# Designing a minibinder against a cupin protein

Picture a proline in a loop, with a histidine on one side and a glutamine on the other. It offers a small nonpolar surface amid polar and charged neighbors. This is our site, on a cupin domain-containing protein from Spirochaetales. All the structures and binding effects we discuss are computed, and nothing has been measured.

Here is the target: MSMNYFFDKDIEAFDLSDKSKRKTIAHGKNLTTCHLYFEAGGIGEPHKHPQTQVTIVLSGRFEFTLNGDTVLLSSGDSVYIPGNAEHSLVCLEKGELIDVFTPEREDLI

And here is our starting binder, 73 residues long: DVEEKVVRLLRENGFEVASADSYRNVYYVDLKDGSKADVMVFERNGKLKAAVYYKEAGADPDDVELVLVGELN

The two are predicted to dock like this:
């Protein structure tokens, strides 16, 4: 069994809300990657965690707040989130994100 | 109290706790030697778990390591 390949068809989404869900996709020691799906009006609640995070917008439009500063992000945009920096988002247009964390997000695996 | 369980887990695993504070599911623990443990609490299979992310005193905020995963009782 290869533990390094993660096939999307084999991964079930975890419902975060009526308007959002998450798949934990490729992950291992030192990294966790998640695929996030948002309907318009979906909210990523304010939170923080010790891991450094990069968020990449695959599609849609998002108001992203990092340490109180809000910017508009769309397809191809990304954000670097330092460890323990508070962040949140509001989905304005149905879209998808990739989140990458280091070290691993043990709570999401 | 979850904070008390986090502190107990840390002490049982050799960490000397000076103080603790929290934000949602993350517990920010100052250790007596000046290092820090950021503890993420989560549920898995009906059990409350803790992942301990260790930072050496004076280290860069992004220089953190997962050192322990334990169960809170």
């Amino acid at each position: 069994m290869s533990m390094n390949y993660f096939f999307d068809k084999d991964i079930e989404a975890f419902d975060l809300s009526d308007k959002s869900k998450r798949k934990t996709i490729a992950h291992g020691k030192n990294l966790t990657t998640c695929h996030l799906y948002f309907e318009a009006g979906g909210i990523g609640e304010p939170h923080k965690h010790p891991q450094t995070q990069v968020t990449i917008v695959l599609s849609g439009r998002f108001e992203f707040t990092l340490n109180g500063d809000t910017v508009l992000l769309s397809s191809g945009d990304s954000v670097y989130i330092p460890g323990n920096a508070e962040h949140s988002l509001v989905c304005l247009e149905k879209g998808e994100l990739i989140d990458v964390f280091t070290p691993e997000r043990e709570d999401l695996i | 109290d979850v904070e008390e369980k986090v502190v107990r887990l840390l002490r049982e695993n050799g960490f000397e706790v000076a103080s603790a504070d929290s934000y949602r599911n993350v517990y920010y623990v100052d250790l007596k030697d000046g290092s820090k443990a950021d503890v993420m609490v989560f549920e898995r299979n009906g059990k409350l778990k803790a992942a301990v992310y260790y930072k050496e005193a004076g280290a860069d905020p992004d220089d953190v390591e997962l050192v322990l995963v334990g169960e809170l009782n």

The binder's strands lie across that proline, the target's P50, and reach the acidic E106 and D107 near the target's C-terminus. In each round, a script mutates the best binder so far, which we call the template, and we compare the two.

## Round 1: D38S

We begin on the binder's third strand with D38S. The aspartate rests against the target's P50 and hydrogen-bonds to its N84.

The variant is predicted to bind worse, so the template stays. Serine still reaches P50, but the bond to N84 is gone, which may be the cost here.

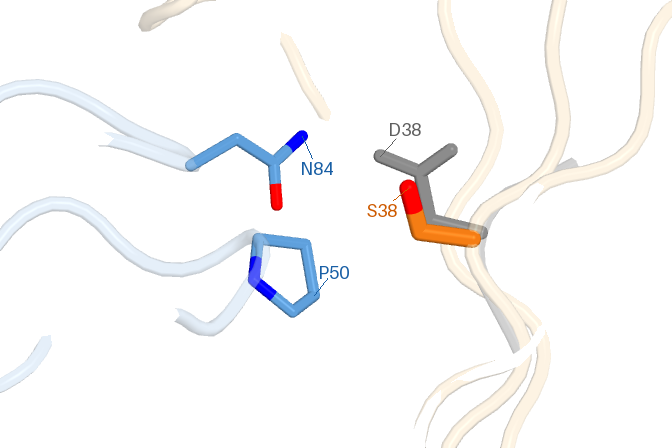
D38S beside the target's P50 and N84, with the old side chain in gray, the new one in orange and target residues in blue. In every panel, a dashed line is a polar contact in that particular model; the text goes by what most predictions agree on, which may be fewer bonds.

## Round 2: Y23F, R44K, V64I

Now take Y23F, R44K and V64I together. The binder's Y23, on the first strand, lies against the target's H47 and K48 and hydrogen-bonds to E86. R44, on the third, bonds to the target backbone at E106 and I109 and forms a salt bridge with E106. V64, in a loop, touches the target's P103.

The combination is predicted to be neutral and is not kept. Phenylalanine retains only K48, and lysine only the I109 bond, while the larger isoleucine adds P50. Losses and gains may be cancelling.

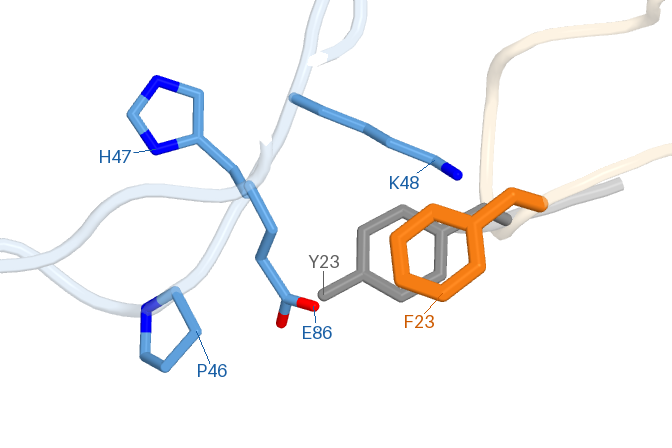
Y23F with the target's P46, H47, K48 and E86.

## Round 3: D38Y, A51E

D38Y puts a ring where aspartate meets the target's P50 and N84. A51E, on the fourth strand, replaces an alanine that touches the target's E106.

This pair ranks far lower, and no reliable complex emerges. Tyrosine could crowd the proline, or glutamate could repel E106. We cannot separate the two.

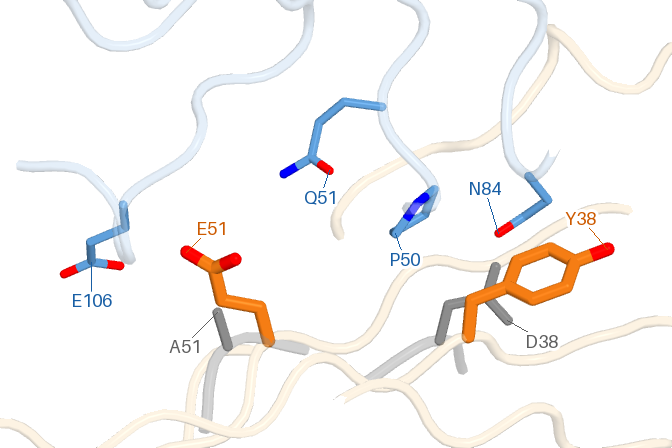
D38Y and A51E with the target's P50, Q51, N84 and E106.

## Round 4: P61V

What about P61V? This loop proline of the binder has no lasting contact with the target.

Predicted binding is essentially unchanged, and we keep the proline. Valine reaches the target's G83, but the binder's Y28 loses its hydrogen bond to N84, so this may be an even trade.

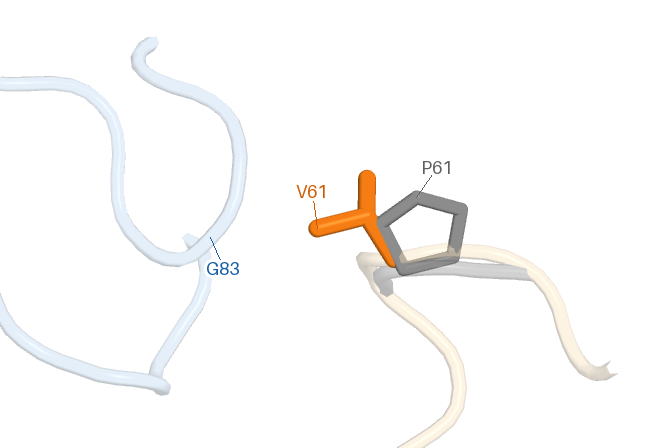
P61V beside the target's G83.

## Round 5: F42Y, D62N

F42Y adds a hydroxyl to a third-strand ring lying against the target's E106 and D107. D62N removes the charge from a loop residue that hydrogen-bonds to the target's T52 and Y80.

Together they are predicted to boost binding, and both enter the template. Tyrosine keeps the ring's contacts, while asparagine bonds instead to the backbone of the target's G83. The binder's R44 trades its E106 interactions for a bond to the D107 backbone. Asparagine can donate a hydrogen bond as aspartate cannot, which may help, but either mutation could be responsible.

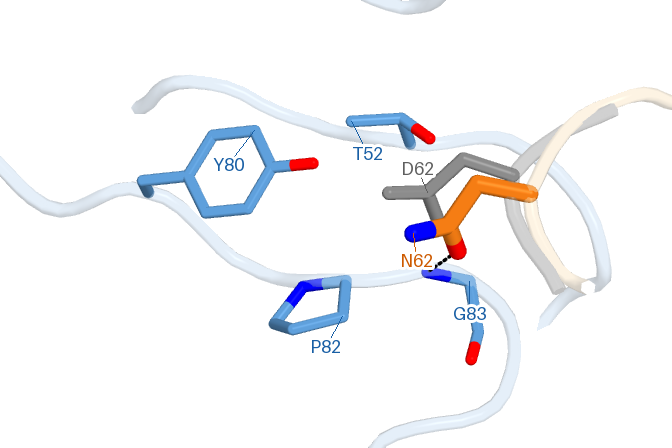
D62N with the target's T52, Y80, P82 and G83.

## Round 6: D38S

We return to D38S on the new template, where the aspartate still meets the target's P50 and N84.

This time it ranks about level and is set aside. Serine again holds P50 and gives up N84, but the binder's N62 gains a hydrogen bond to the target's T52, perhaps compensating. A mutation's effect can depend on its background.

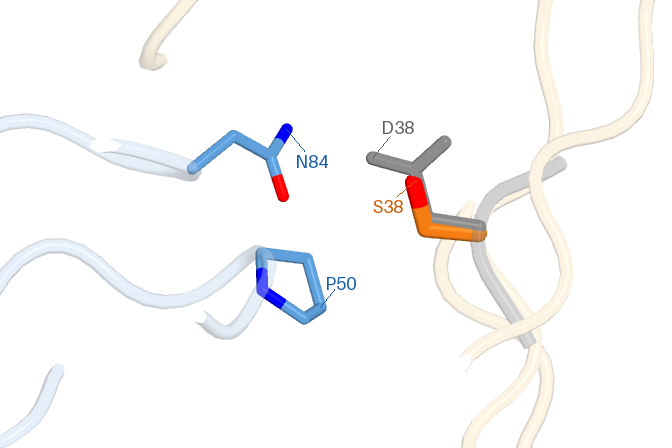
D38S with the target's P50 and N84.

## Round 7: Y53R

Next is Y53R, on the fourth strand. This tyrosine nestles against the target's P50, Q51 and P103, and hydrogen-bonds to Q51 and the backbone of E104 and E106.

We expect a much weaker binder, and the model cannot place it with any certainty. Arginine might seem suited to an acidic neighborhood, but it probably cannot replace a flat ring that fits against prolines while positioning a hydroxyl.

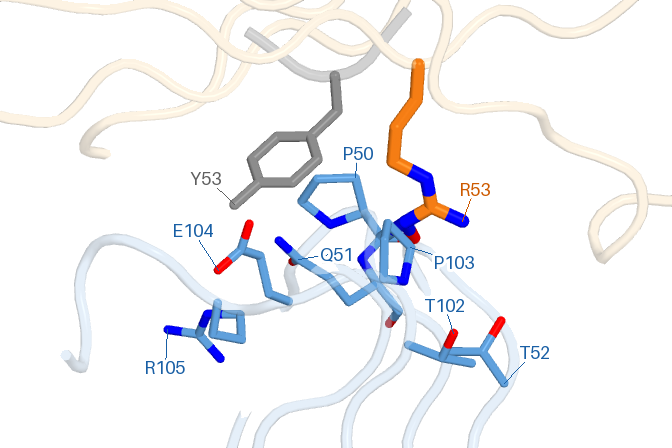
Y53R among the target's P50, Q51, T52, T102, P103, E104 and R105.

## Round 8: R24N

R24N shortens a binder loop residue that hydrogen-bonds to the backbone of the target's P46.

The prediction hardly moves, and arginine stays. Asparagine only brushes P46 and H47, which suggests that the bond is dispensable.

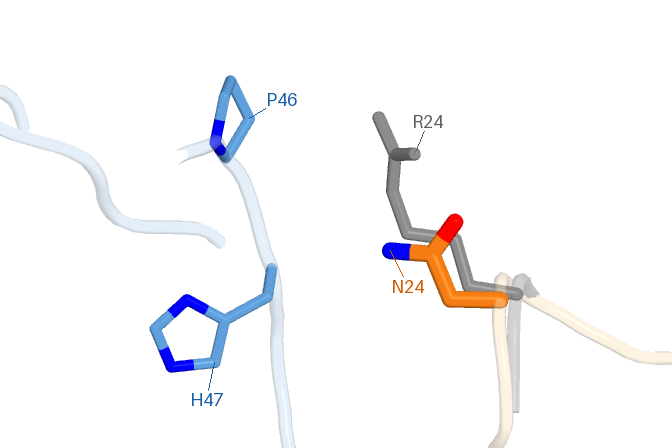
R24N near the target's P46 and H47.

## Round 9: D38A, M40R, V69A

Consider D38A, M40R and V69A. D38 meets the target's P50 and N84. Its strand neighbor M40 lies among the target's H49, P50, R105 and D107, and V69, on the fifth strand, touches the target's E106.

The set is predicted to be strongly deleterious, leaving no dependable binding geometry. Enclosing a positive charge near the target's R105 is one plausible cause, though both alanines also remove contact surface.

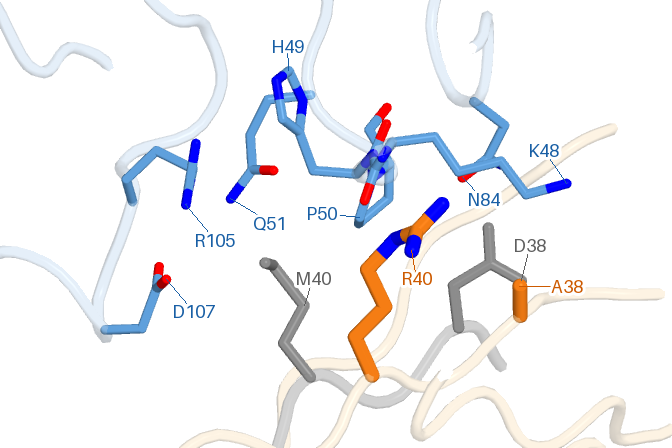
M40R and D38A, overlaid on the earlier design's pose, with the target's K48, H49, P50, Q51, N84, R105 and D107.

## Round 10: Y28H, Y53N

Here we have Y28H and Y53N. Y28, on the second strand, leans on the target's K48 and N84 and hydrogen-bonds to N84. Y53 sits against the target's P50, Q51 and P103, with hydrogen bonds to Q51 and the nearby backbone.

Predicted binding drops sharply, and the placement becomes uncertain. Round 7 makes the loss of Y53 the likelier explanation, although histidine may contribute.

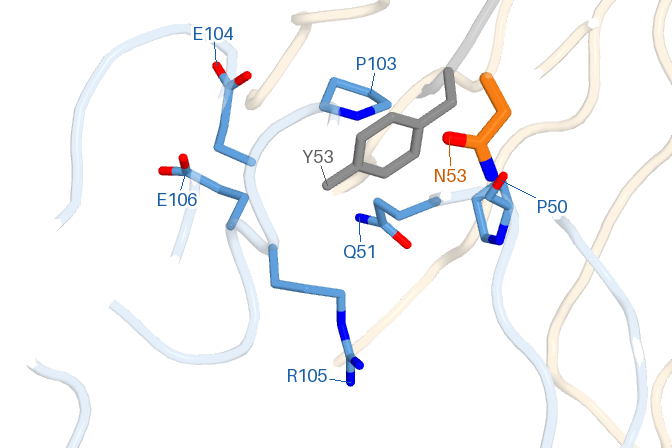
Y53N, overlaid on the earlier design's pose, with the target's P50, Q51, P103, E104, R105 and E106.

## Round 11: Y42R

Y42R offers a positive charge in place of the ring that covers the target's E106 and D107.

The variant ranks much lower. Yet arginine does form a salt bridge with E106 and still touches D107. Meanwhile, the binder's R44 loses its D107 bond and its L66 loses touch with E106. The ring probably supports this patch in a way that charge pairing cannot replace.

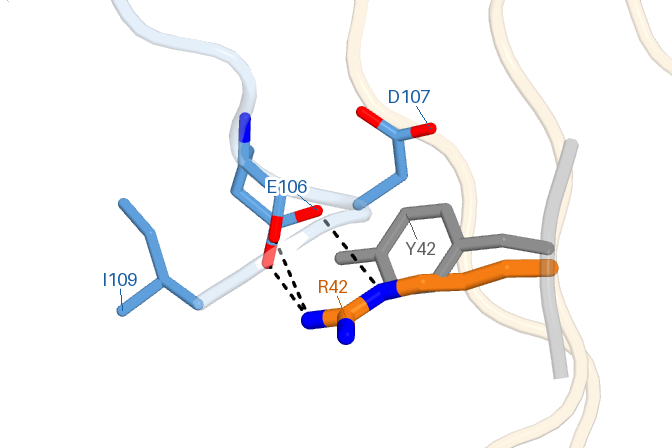
Y42R with the target's E106, D107 and I109.

## Round 12: Y42H, A51Y, N62Q

Now we combine Y42H, A51Y and N62Q. Y42 covers the target's E106 and D107, A51 touches E106, and N62 bonds to the backbone of the target's G83.

These are predicted to diminish binding greatly, with no trustworthy arrangement to inspect. Tyrosine may be too large for the alanine's space, but the smaller ring at 42 and the longer amide at 62 are also suspects.

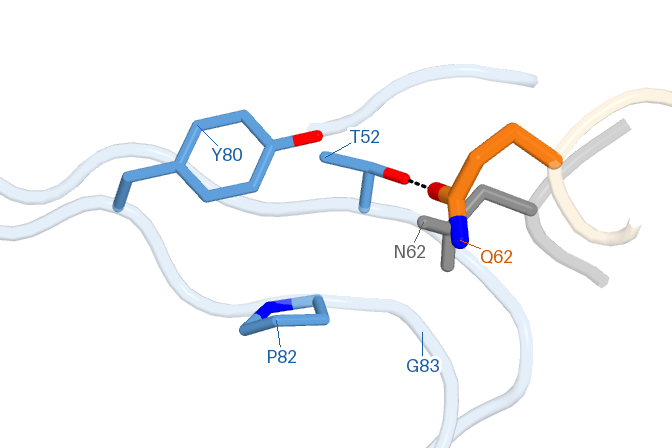
N62Q with the target's T52, Y80, P82 and G83.

## Round 13: Y23L

With Y23L, we replace the ring that lies along the target's H47 and K48 and hydrogen-bonds to E86.

The result is expected to be a weaker binder. Leucine only grazes K48, and the binder's Y28 loses hold of N84, although its N62 gains bonds to T52 and Y80. Since phenylalanine was tolerated alongside other mutations in round 2, the ring may matter more than the hydroxyl.

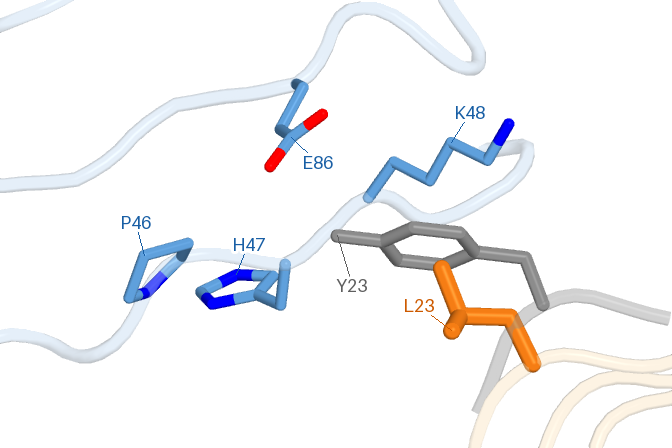
Y23L with the target's P46, H47, K48 and E86.

## Round 14: D38S, K49M, P61V

D38S returns with K49M and P61V. D38 meets the target's P50 and N84, while neither the binder's K49, on the fourth strand, nor its P61 makes steady contact.

The predicted effect is neutral, so the template stands. Serine keeps P50, methionine finds no partner, and valine skims the target's G83 and N84. The binder's R44 and N62 gain hydrogen bonds, perhaps offsetting the lost bond to N84.

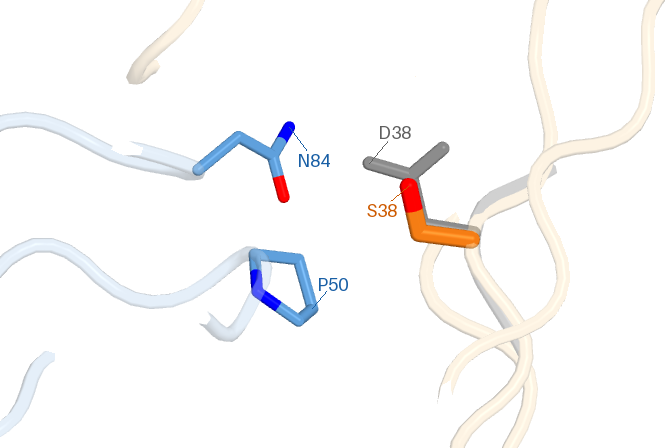
D38S next to the target's P50 and N84.

## Round 15: M40W

M40W enlarges the residue tucked among the target's H49, P50, R105 and D107.

It is predicted to bind far worse, and no convincing complex forms in the model. A flexible methionine can follow an irregular surface, whereas a broad, rigid tryptophan probably does not fit.

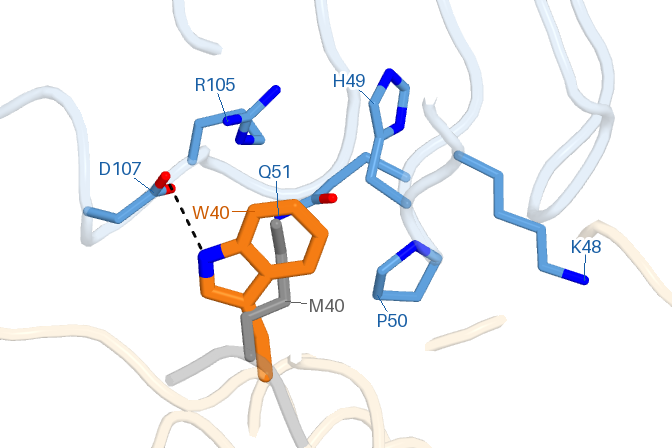
M40W with the target's K48, H49, P50, Q51, R105 and D107.

## Round 16: Y28D, D38S, P61V

This time Y28D accompanies D38S and P61V. Y28 touches the target's K48 and bonds to N84, D38 meets P50 and N84, and P61 has no steady partner.

The variant ranks higher, and all three mutations join the template. D28 forms a salt bridge with the target's K48, which the binder's V26 now also touches. Serine stays on P50, and valine skims G83 and N84. Those two brought no gain in earlier rounds, so the salt bridge is the likeliest reason, though Y28D is never tested alone.

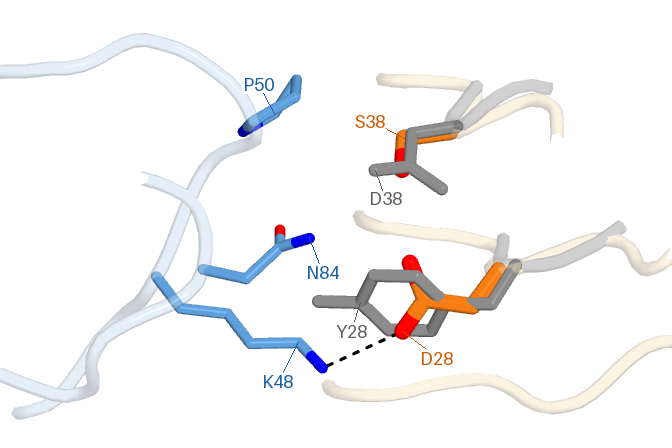
Y28D and D38S with the target's K48, P50 and N84.

## Round 17: Y23A, D28E, A51L

We turn to Y23A, D28E and A51L. Y23 meets the target's H47, K48 and E86, D28 pairs with K48, and A51 touches the target's E106.

The trio is predicted to be highly deleterious, and its position on the target is unresolved. Losing the ring and crowding E106 are both plausible causes. Glutamate keeps the charge, but we cannot judge its extra length from this.

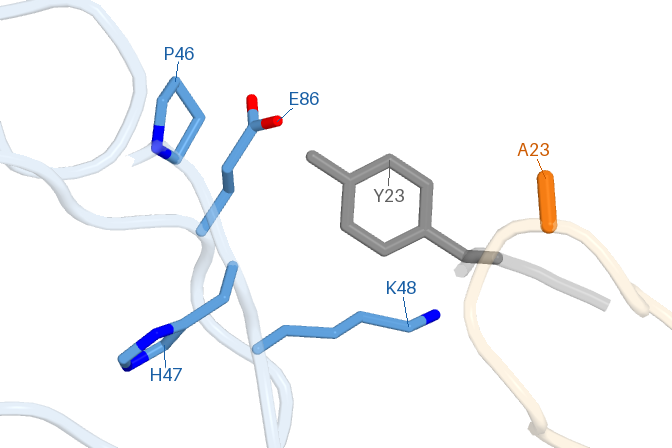
Y23A, overlaid on the earlier design's pose, with the target's P46, H47, K48 and E86.

## Round 18: Y23K, R24L, D28N

Y23K, R24L and D28N all fall along one edge. Y23 contacts the target's H47, K48 and E86, R24 bonds to the P46 backbone, and D28 pairs with K48.

Expect a far weaker binder, again without a credible docked structure. Putting a positive charge near the target's K48 while removing its acidic partner may be to blame, along with the missing ring.

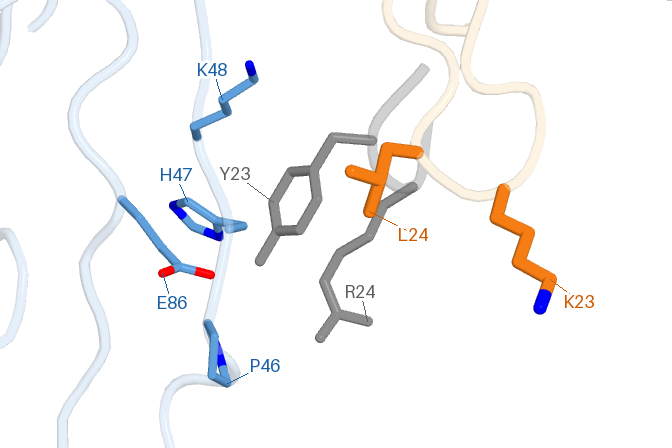
Y23K and R24L, overlaid on the earlier design's pose, with the target's P46, H47, K48 and E86.

## Round 19: R24K

R24K exchanges one positive side chain for another, where arginine bonds to the backbone of the target's P46.

This design is predicted to bind better and becomes the template. Lysine makes the same bond, so the contacts do not explain the gain.

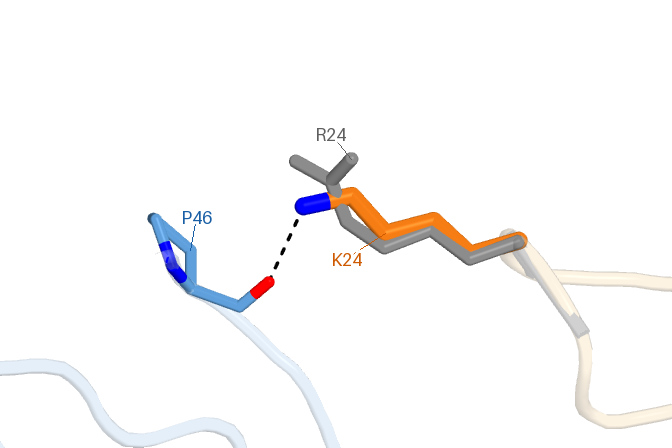
R24K beside the target's P46.

## What this target wants

The best design carries R24K, Y28D, D38S, F42Y, P61V and D62N. It ranks far higher than the start, and its interface is predicted with confidence.

Its sequence is: DVEEKVVRLLRENGFEVASADSYKNVYDVDLKDGSKASVMVYERNGKLKAAVYYKEAGADVNDVELVLVGELN

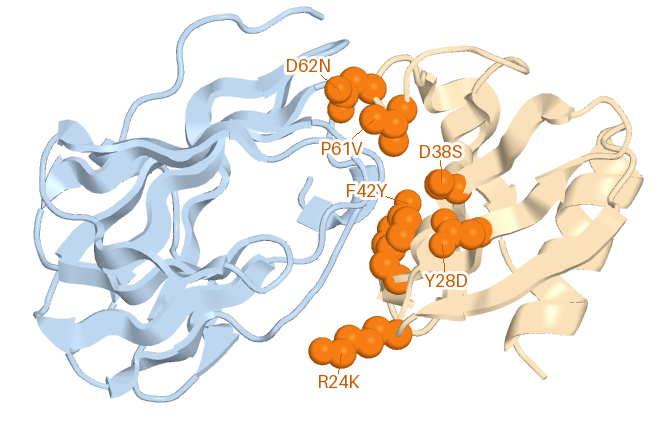
The final complex, with the target in pale blue, the binder in pale orange and the side chains that differ from the start as orange spheres.

At the center, the predictions favor tyrosine at binder position 53, against the target's P50 and P103, and a flexible methionine at 40. They favor aromatic rings on either side: at 42 over the target's E106 and D107, and at 23 along its H47 and K48.

Around that core, they favor aspartate at 28 facing the target's K48, with a small serine at 38, and asparagine at 62 near the target's T52, Y80 and G83. These choices all arrived in combinations, so their individual worth is less certain. Lysine is preferred at 24, while valine at 61 looks optional.

The predictions argue against tryptophan at 40, leucine at 23, and trading the ring at 42 or 53 for arginine, however inviting the acidic surface looks. Alanine is the cautious choice at 51, since every larger residue there, always tried with other mutations, came with a steep predicted loss.